# A nanobody against a DUF4325 domain-containing protein

The target is a DUF4325 domain-containing protein from Bacteroidales: MCSINIQTLLEGKTYPQAGAELYDILVQKMDEPKIVLDMTGVSILPSMFLNMSIGKFIDNYGVDVLRSKISFHKISVSQAQRIKDYVQKYSALS

The starting nanobody, numbered sequentially along its chain: QVQLVESGGGLVQPGGSLRLSCAASRSISFIDTVGWYRQAPGKERESVASHEEIWPPTYADSVKGRFTISRDNAKNTVYLQMNSLKPEDTAVYYCTTYNTYTDERSWGQGTQVTVSS

The predicted pose of the binder on its target:
């Protein structure tokens, strides 16, 4: 099982850069088992990150593929609610 | 380690309903995955329903529209509402949780559901 530490991913990058990198990793590992996103210490992620990562993934592959591909570990309740709301809103715009 | 205890199983006629409960020994976090599996005699254990708060629940095709998973985190309890039961739903039903901090999955011992005329 592949695990990505999101706080490490963010180090030294802008939010759009880190988001794009996450997207690329998800696509590269499309044929692999579900990927764990480790959210330890991660602040509420802004739209700039989400749009370039999970939003772009939904655009290209759909929400059902995204939910089968990732899981969130060690995520705060507030961040989990933020992502839940983001995914619901994003899917409604299509 | 979380201990899970299922209840609510029993004998029911086709078309009937049952509500399964799963009591957890510790808090179920908003972010934990909860689910129900079942195993009929001579068959492999199969996923029935799964719930992670970020995503809508998922269900096996054979139970969609008939079964509903839910949880009450304040009571540390997971539920499976089973409606329009069929003989092919006869199985031992297992509750499961996945803790994202410890990377551990816990299983209950199961509760028997028998659907027969």

All structures and outcomes here are model predictions, not experimental measurements.

## The three CDR loops

The first design makes the change P56D in the nanobody's CDR2, where the backbone of Pro56 hydrogen-bonds to Arg67 on a target helix. The modelled interface deteriorates, and the variant finds no dependable position on the target. Aspartate might seem a natural partner for arginine, but it cannot restrain the backbone as proline does, and that restraint may be what positions the bond. The starting design remains the incumbent, the best design so far.

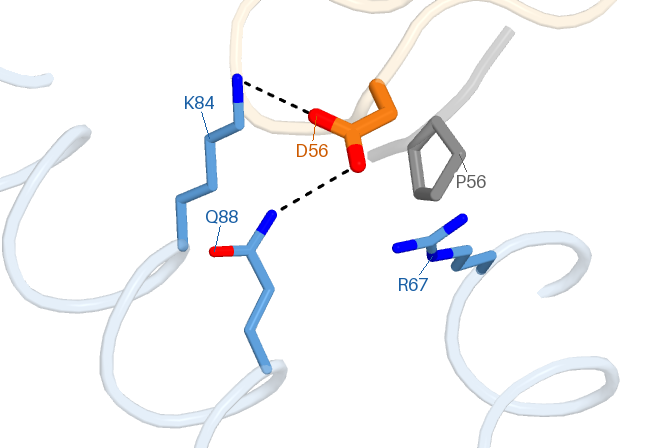
P56D is shown with target Arg67, Lys84 and Gln88, with the old side chain in gray, the new one in orange and target residues in blue. Dashes in these pictures mark polar contacts in a single prediction; some don't hold up in repeat predictions, and the text doesn't count them.

Next, F30L is paired with P56Y. In CDR1, Phe30 rests against the target's helical Val77 and Ala80, while Pro56 makes its bond to target Arg67. This is a poorer predicted binder, with an uncertain placement. Losing the proline again could be enough to explain it, so the effect of Leu30 stays unknown.

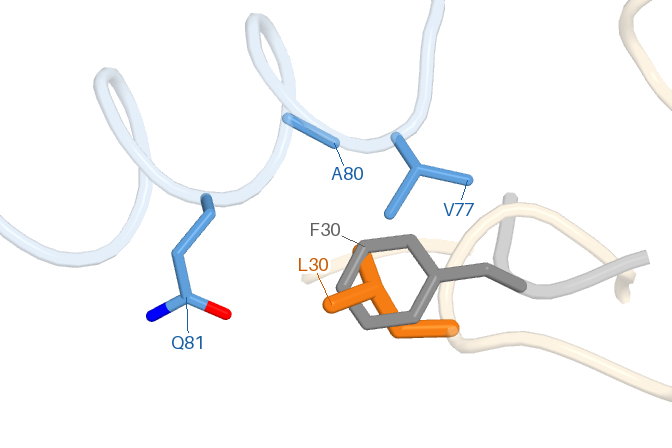
F30L is shown with target Val77, Ala80 and Gln81.

Y98D, Y101F and D103H all alter CDR3. Tyr98 and Asp103 only graze His73 on a target strand, and Tyr101 lies against Lys74 in the target loop that follows. The design comes out behind in the prediction and has no reliable docking. It moves a negative charge and removes tyrosine hydroxyls at the same time, so no single cause can be picked out.

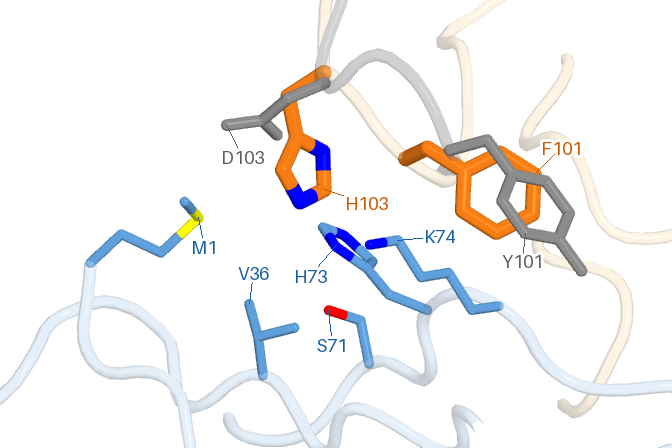
Y101F and D103H are shown with target residues including Ser71, His73 and Lys74.

I31Y arrives with P57H. Ile31 of CDR1 contacts the target's loop residue Ile75, and Pro57 of CDR2 brushes target Arg67. The pair is predicted to weaken binding, and the model cannot settle on a complex. Tyrosine may be too bulky beside target Ile75, or CDR2 may depend on the stiffness of its second proline.

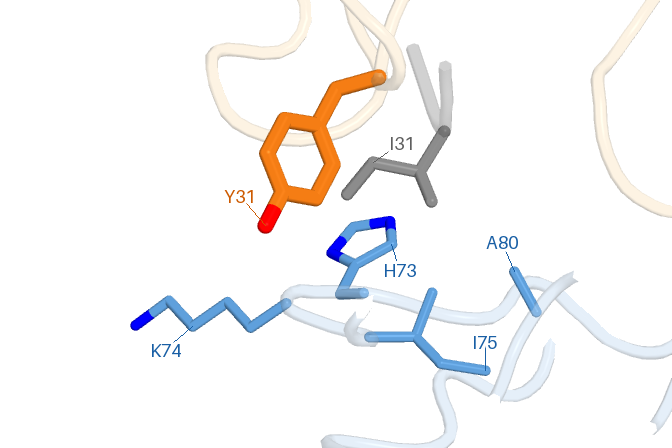
I31Y is shown with target His73, Lys74, Ile75 and Ala80.

W55Y changes the CDR2 residue that spreads across target Val63, Leu66, Arg67, Ile70 and Val87, a largely nonpolar patch formed by helices and a strand. The change is predicted to be deleterious, leaving the binding mode unresolved. Tyrosine is still aromatic, but its smaller ring probably covers less of this patch than tryptophan's fused rings do.

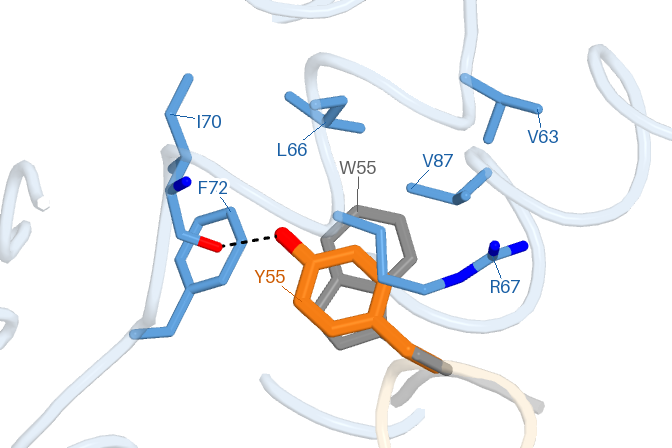
W55Y is shown with target Val63, Leu66, Arg67, Ile70, Phe72 and Val87.

F30P, E53L and T100K reach all three loops. Phe30 contacts target Val77 and Ala80, Glu53 forms a salt bridge with target Lys84, and Thr100 lies against target His73 and bonds to it through the backbone. The modelled interface improves, making this the new incumbent. Pro30 keeps the contact with target Val77, Leu53 settles on target Ala80, and Lys100 interacts with target His73 as threonine did. The binder's Ile54 also reaches target Ile83. Nonpolar packing against this helix may be worth more than the lost salt bridge, and proline may steady CDR1, but the gain belongs to the changes as a group.

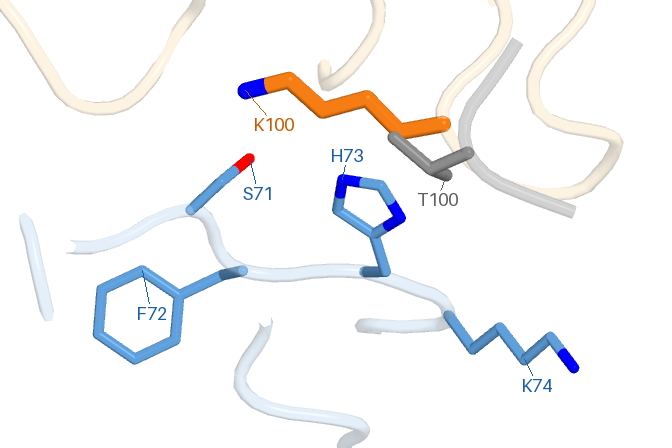
T100K is shown with target Ser71, Phe72, His73 and Lys74.

## Beside the target's Ile75 and Ala80

The next design combines I31Y, L53G and D103L. In the incumbent, Ile31 touches target Ile75 and Val77, Leu53 covers target Ala80, and Asp103 hydrogen-bonds to target His73. Predicted binding weakens sharply, and no trustworthy complex emerges. Each change is a plausible cause: tyrosine adds bulk, glycine removes a packing side chain, and leucine cannot make aspartate's hydrogen bond.

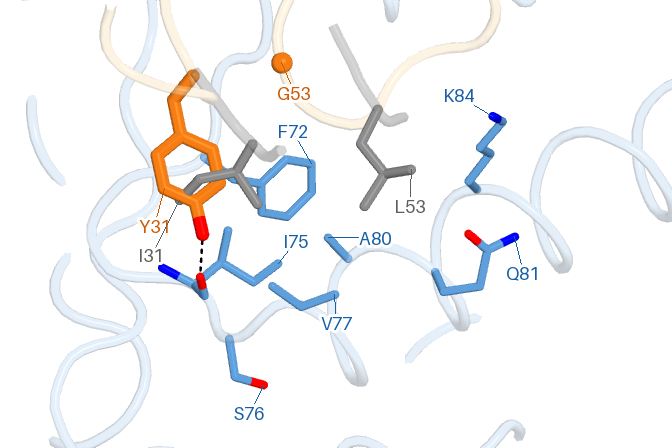
I31Y and L53G are shown with target residues including Ile75, Val77, Ala80 and Lys84.

I31V is tried with T58K. Ile31 sits against target Ile75 and Val77, while Thr58 in CDR2 makes only glancing contact with target Arg67. This design comes out ahead in the prediction and becomes the incumbent. Val31 keeps the same partners with a shorter side chain, and Lys58 now lies along target Arg67, although the backbone bond from Lys100 to target His73 is lost. Since lysine and arginine are both positive, any benefit there presumably comes from their hydrocarbon stems. Either change could account for the gain.

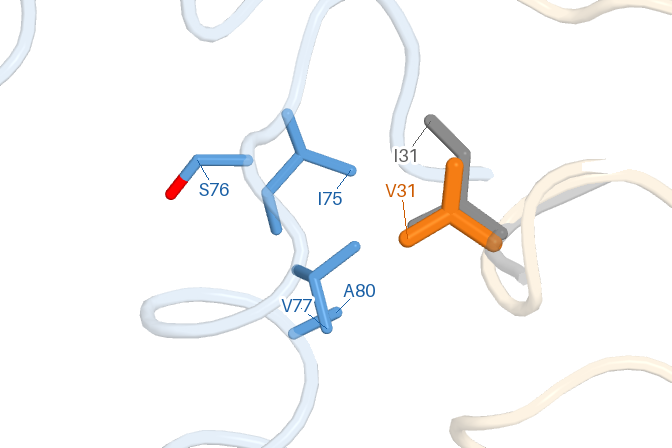
I31V is shown with target Ile75, Ser76, Val77 and Ala80.

## CDR2 and its neighbours

S29T and P56I alter a CDR1 serine at the fringe of target Val77 and the proline bonded to target Arg67. The result is a much poorer predicted binder whose position is uncertain. Thr29 cannot be judged separately, but the outcome fits the idea that position 56 needs proline's geometry, which a hydrophobic side chain alone does not supply.

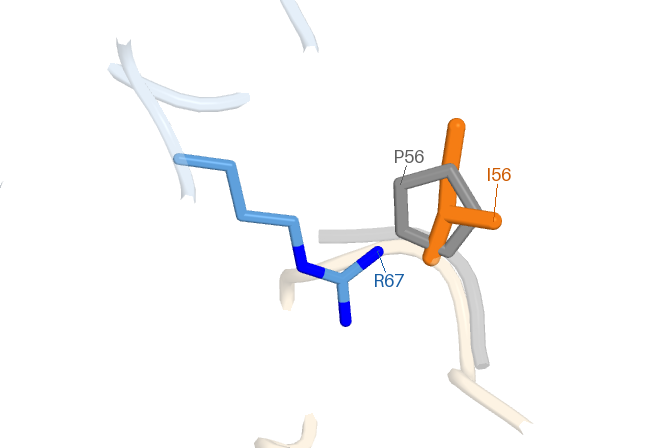
P56I is shown with target Arg67, with the variant laid onto the earlier design's pose.

I54L comes with K58T, which restores the original threonine. Ile54 nestles among target Phe72, Ala80 and Ile83, and Lys58 lies along target Arg67. The modelled interface deteriorates badly, with no clear docking. Threonine at 58 was compatible with a defined complex earlier, which casts suspicion on Leu54, though this design does not separate them.

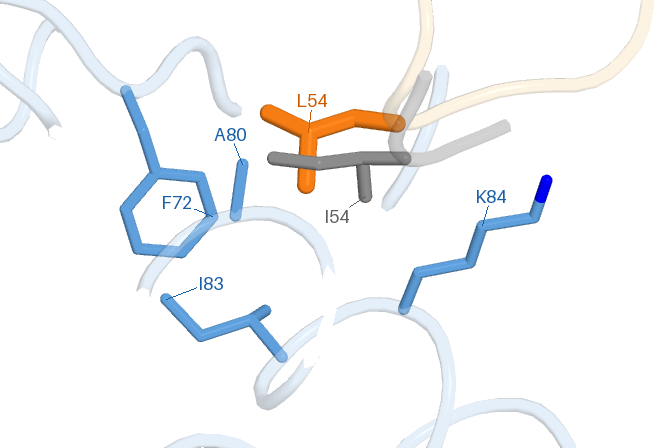
I54L is shown with target Phe72, Ala80, Ile83 and Lys84.

I54V alone shortens the side chain that meets target Phe72, Ala80 and Ile83. It is predicted to be strongly deleterious, and the nanobody can no longer be placed with confidence. Valine keeps isoleucine's branching but is one carbon smaller, so it may leave a gap between the target's strand and helix. The same trimming was accepted at position 31, suggesting a more exacting fit here.

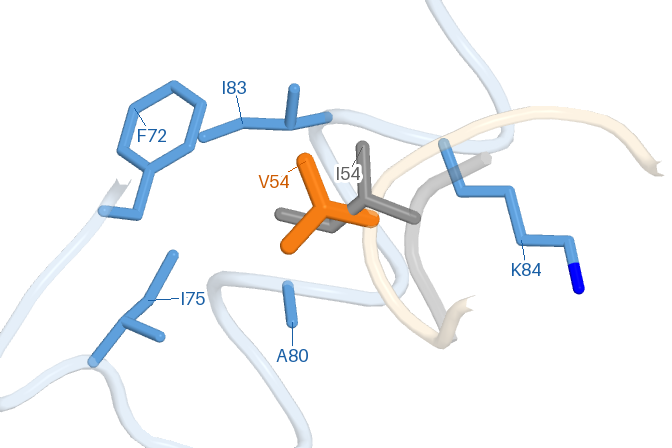
I54V is shown with target Phe72, Ile75, Ala80, Ile83 and Lys84.

P57A replaces a proline that only skims target Arg67. The design falls far behind in the prediction. Ala57 has no consistent contact with the target, and over in CDR3, Asp103 loses its hydrogen bond to target His73. The proline's own light contact hardly explains so large an effect. More likely, Pro56 and Pro57 together shape the loop that presents Ile54 and Trp55.

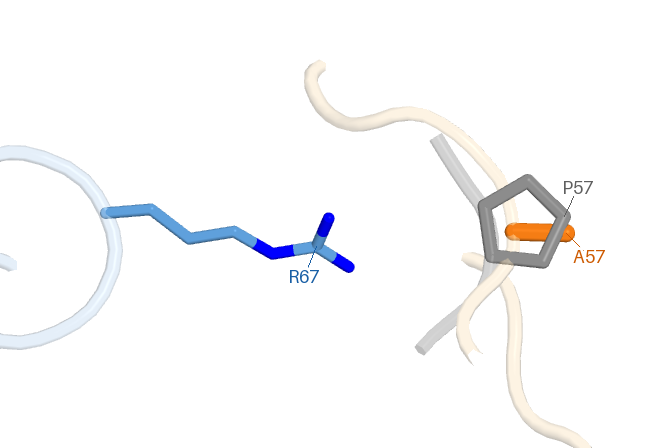
P57A is shown with target Arg67.

## The target's strand and hydrophobic patches

V31L is combined with K100D. Val31 contacts target Ile75 and Val77, while Lys100 rests on target His73 and shares a backbone-to-backbone hydrogen bond with target Lys74. The combination is predicted to weaken binding. Leu31 keeps valine's partners, and Asp100 still touches target His73, but the backbone bond disappears. The binder's Tyr98 and Asp103 also lose their hold on target His73. With the losses concentrated in CDR3, Asp100 is the likelier cause.

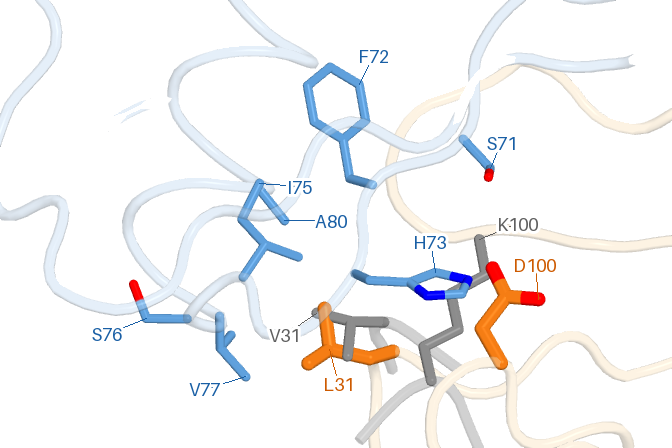
V31L and K100D are shown with target residues including Phe72, His73, Ile75 and Val77.

V31M and P56E change the valine against target Ile75 and Val77 and the proline bonded to target Arg67. This is a far poorer predicted binder, lacking a well-defined complex. As with aspartate, a negative charge near the arginine apparently cannot make up for the missing proline, though the longer Met31 may contribute too.

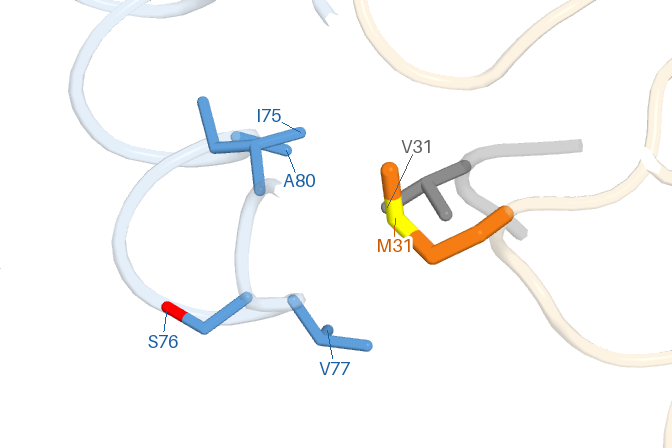
V31M is shown with target Ile75, Ser76, Val77 and Ala80.

W55F puts a different aromatic in place of the tryptophan, which in the incumbent contacts target Leu66, Arg67, Ile70 and Val87. The modelled interface deteriorates severely. Phe55 touches target Val63, Leu66 and Arg67 but no longer reaches Ile70 or Val87, and the binder's Tyr98 and Asp103 lose target His73. Phenylalanine has no hydroxyl to blame, so this result and W55Y together suggest that the patch needs tryptophan's size and shape.

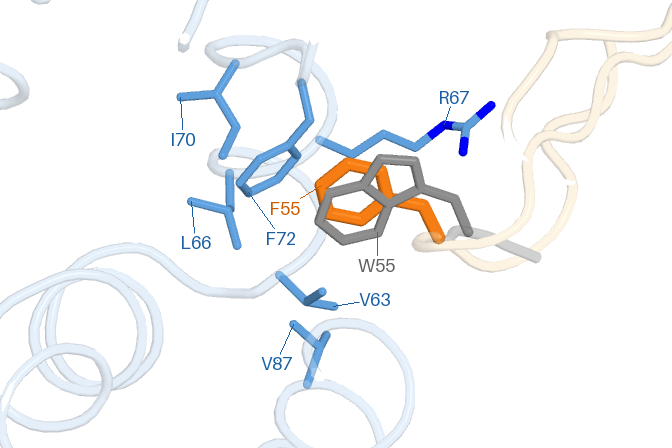
W55F is shown with target Val63, Leu66, Arg67, Ile70, Phe72 and Val87.

K100T returns the starting residue to a position where lysine lies on target His73 and bonds to the backbone of target Lys74. The change is predicted to be neutral, and the incumbent keeps Lys100. Thr100 preserves the backbone bond while giving up the packing on target His73. A positive charge therefore seems unnecessary here, which hints that the earlier joint gain owed more to F30P, E53L or both.

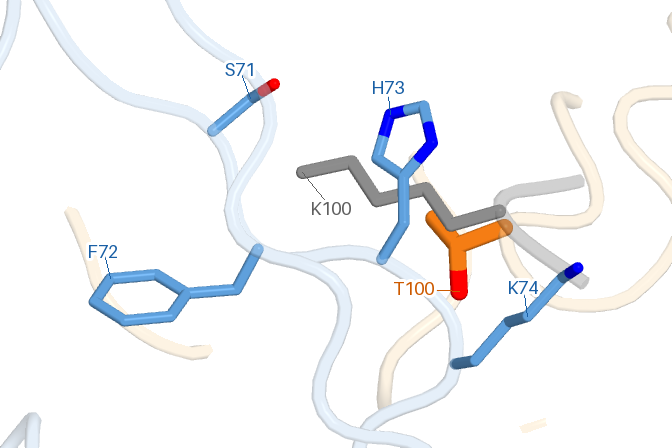
K100T is shown with target Ser71, Phe72, His73 and Lys74.

I54L is now tested by itself, at the site bounded by target Phe72, Ala80 and Ile83. It is predicted to weaken binding greatly, and again the placement is unreliable. Leu54 is thus enough to produce a large drop even with Lys58 present. Leucine matches isoleucine in size but branches farther from the backbone, so with I54V in mind, the site appears to select for both length and shape.

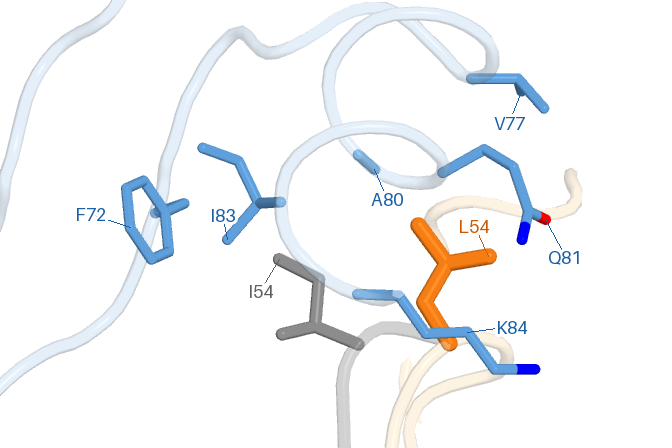
I54L is shown with target residues including Phe72, Ala80 and Ile83, with the variant laid onto the earlier design's pose.

## CDR3 along the target's His73 and Lys74

K100D is made alone, replacing the lysine that contacts target His73 and the backbone of target Lys74. The design comes out far behind in the prediction. Asp100 instead forms a salt bridge with target Lys34, outside the usual site. Ile54 loses target Ile83, and Tyr98 and Asp103 lose target His73. Since threonine is tolerated, the trouble probably lies in aspartate itself, whose charge may favor a shifted arrangement. The contacts do not explain why the drop was smaller alongside V31L.

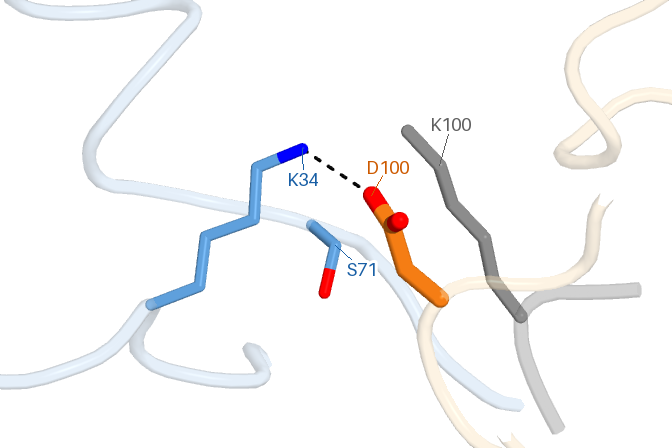
K100D is shown with target Lys34 and Ser71, with the old binder laid onto the new pose.

Y101D changes the neighbouring tyrosine, which lies against target Lys74 and hydrogen-bonds to it through the backbone. This is a better predicted binder and takes over as the incumbent. Asp101 still contacts target Lys74 and bonds to that residue's backbone, while Lys100 gains a hydrogen bond to the backbone of target Phe72. Tyr98 and Asp103 lose target His73, so those contacts are evidently dispensable here. A short polar side chain may let CDR3 fit the target's main chain better. The nearby lysine may also suit the negative charge, although no salt bridge is seen.

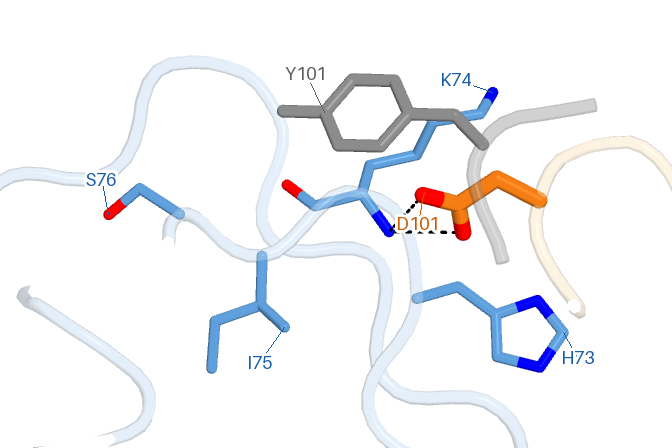
Y101D is shown with target His73, Lys74, Ile75 and Ser76.

## What the target wants

The best design overall carries F30P, I31V, E53L, T58K, T100K and Y101D. It is a far better predicted binder than the starting nanobody, and its interface is modelled with confidence.

Its sequence is: QVQLVESGGGLVQPGGSLRLSCAASRSISPVDTVGWYRQAPGKERESVASHELIWPPKYADSVKGRFTISRDNAKNTVYLQMNSLKPEDTAVYYCTTYNKDTDERSWGQGTQVTVSS

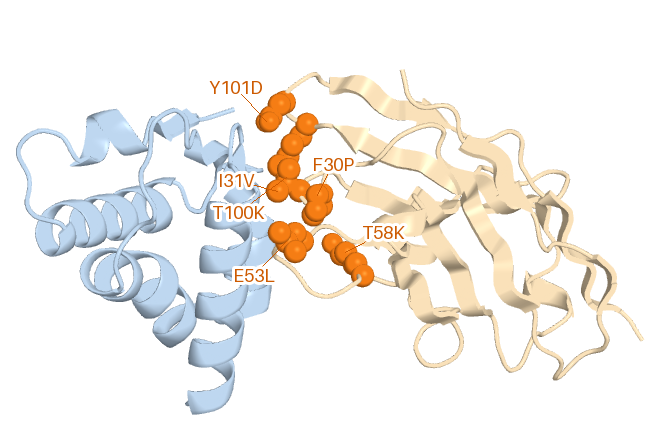
The whole final complex is shown with the target in pale blue, the binder in pale orange and the side chains that differ from the start as orange spheres.

The predictions favor a precisely shaped hydrophobic CDR2. Trp55 covers target Leu66, Arg67 and Val87, and smaller aromatics should be avoided there. Ile54 fits against target Phe72, Ala80 and Ile83, where neither valine nor leucine substitutes. Pro56 bonds to target Arg67 through its backbone and, with Pro57, probably holds the loop in shape. Every design that replaces either proline falls behind.

Around this core, the predictions favor nonpolar side chains of modest size: Pro30 on target Val77, Val31 on target Ile75 and Val77, and Leu53 on target Ala80 and Lys84. Each arrived with other changes, so these preferences are less certain. The same holds for Lys58, which is not among the best design's main contacts.

In CDR3, the predictions favor polar residues that hydrogen-bond to the target's backbone at Phe72 and Lys74. Lysine or threonine serves at position 100, where aspartate should be avoided, yet aspartate is predicted to be beneficial at 101. Across the interface, the modelled target rewards close fit and well-placed backbone bonds more consistently than it rewards opposite charges.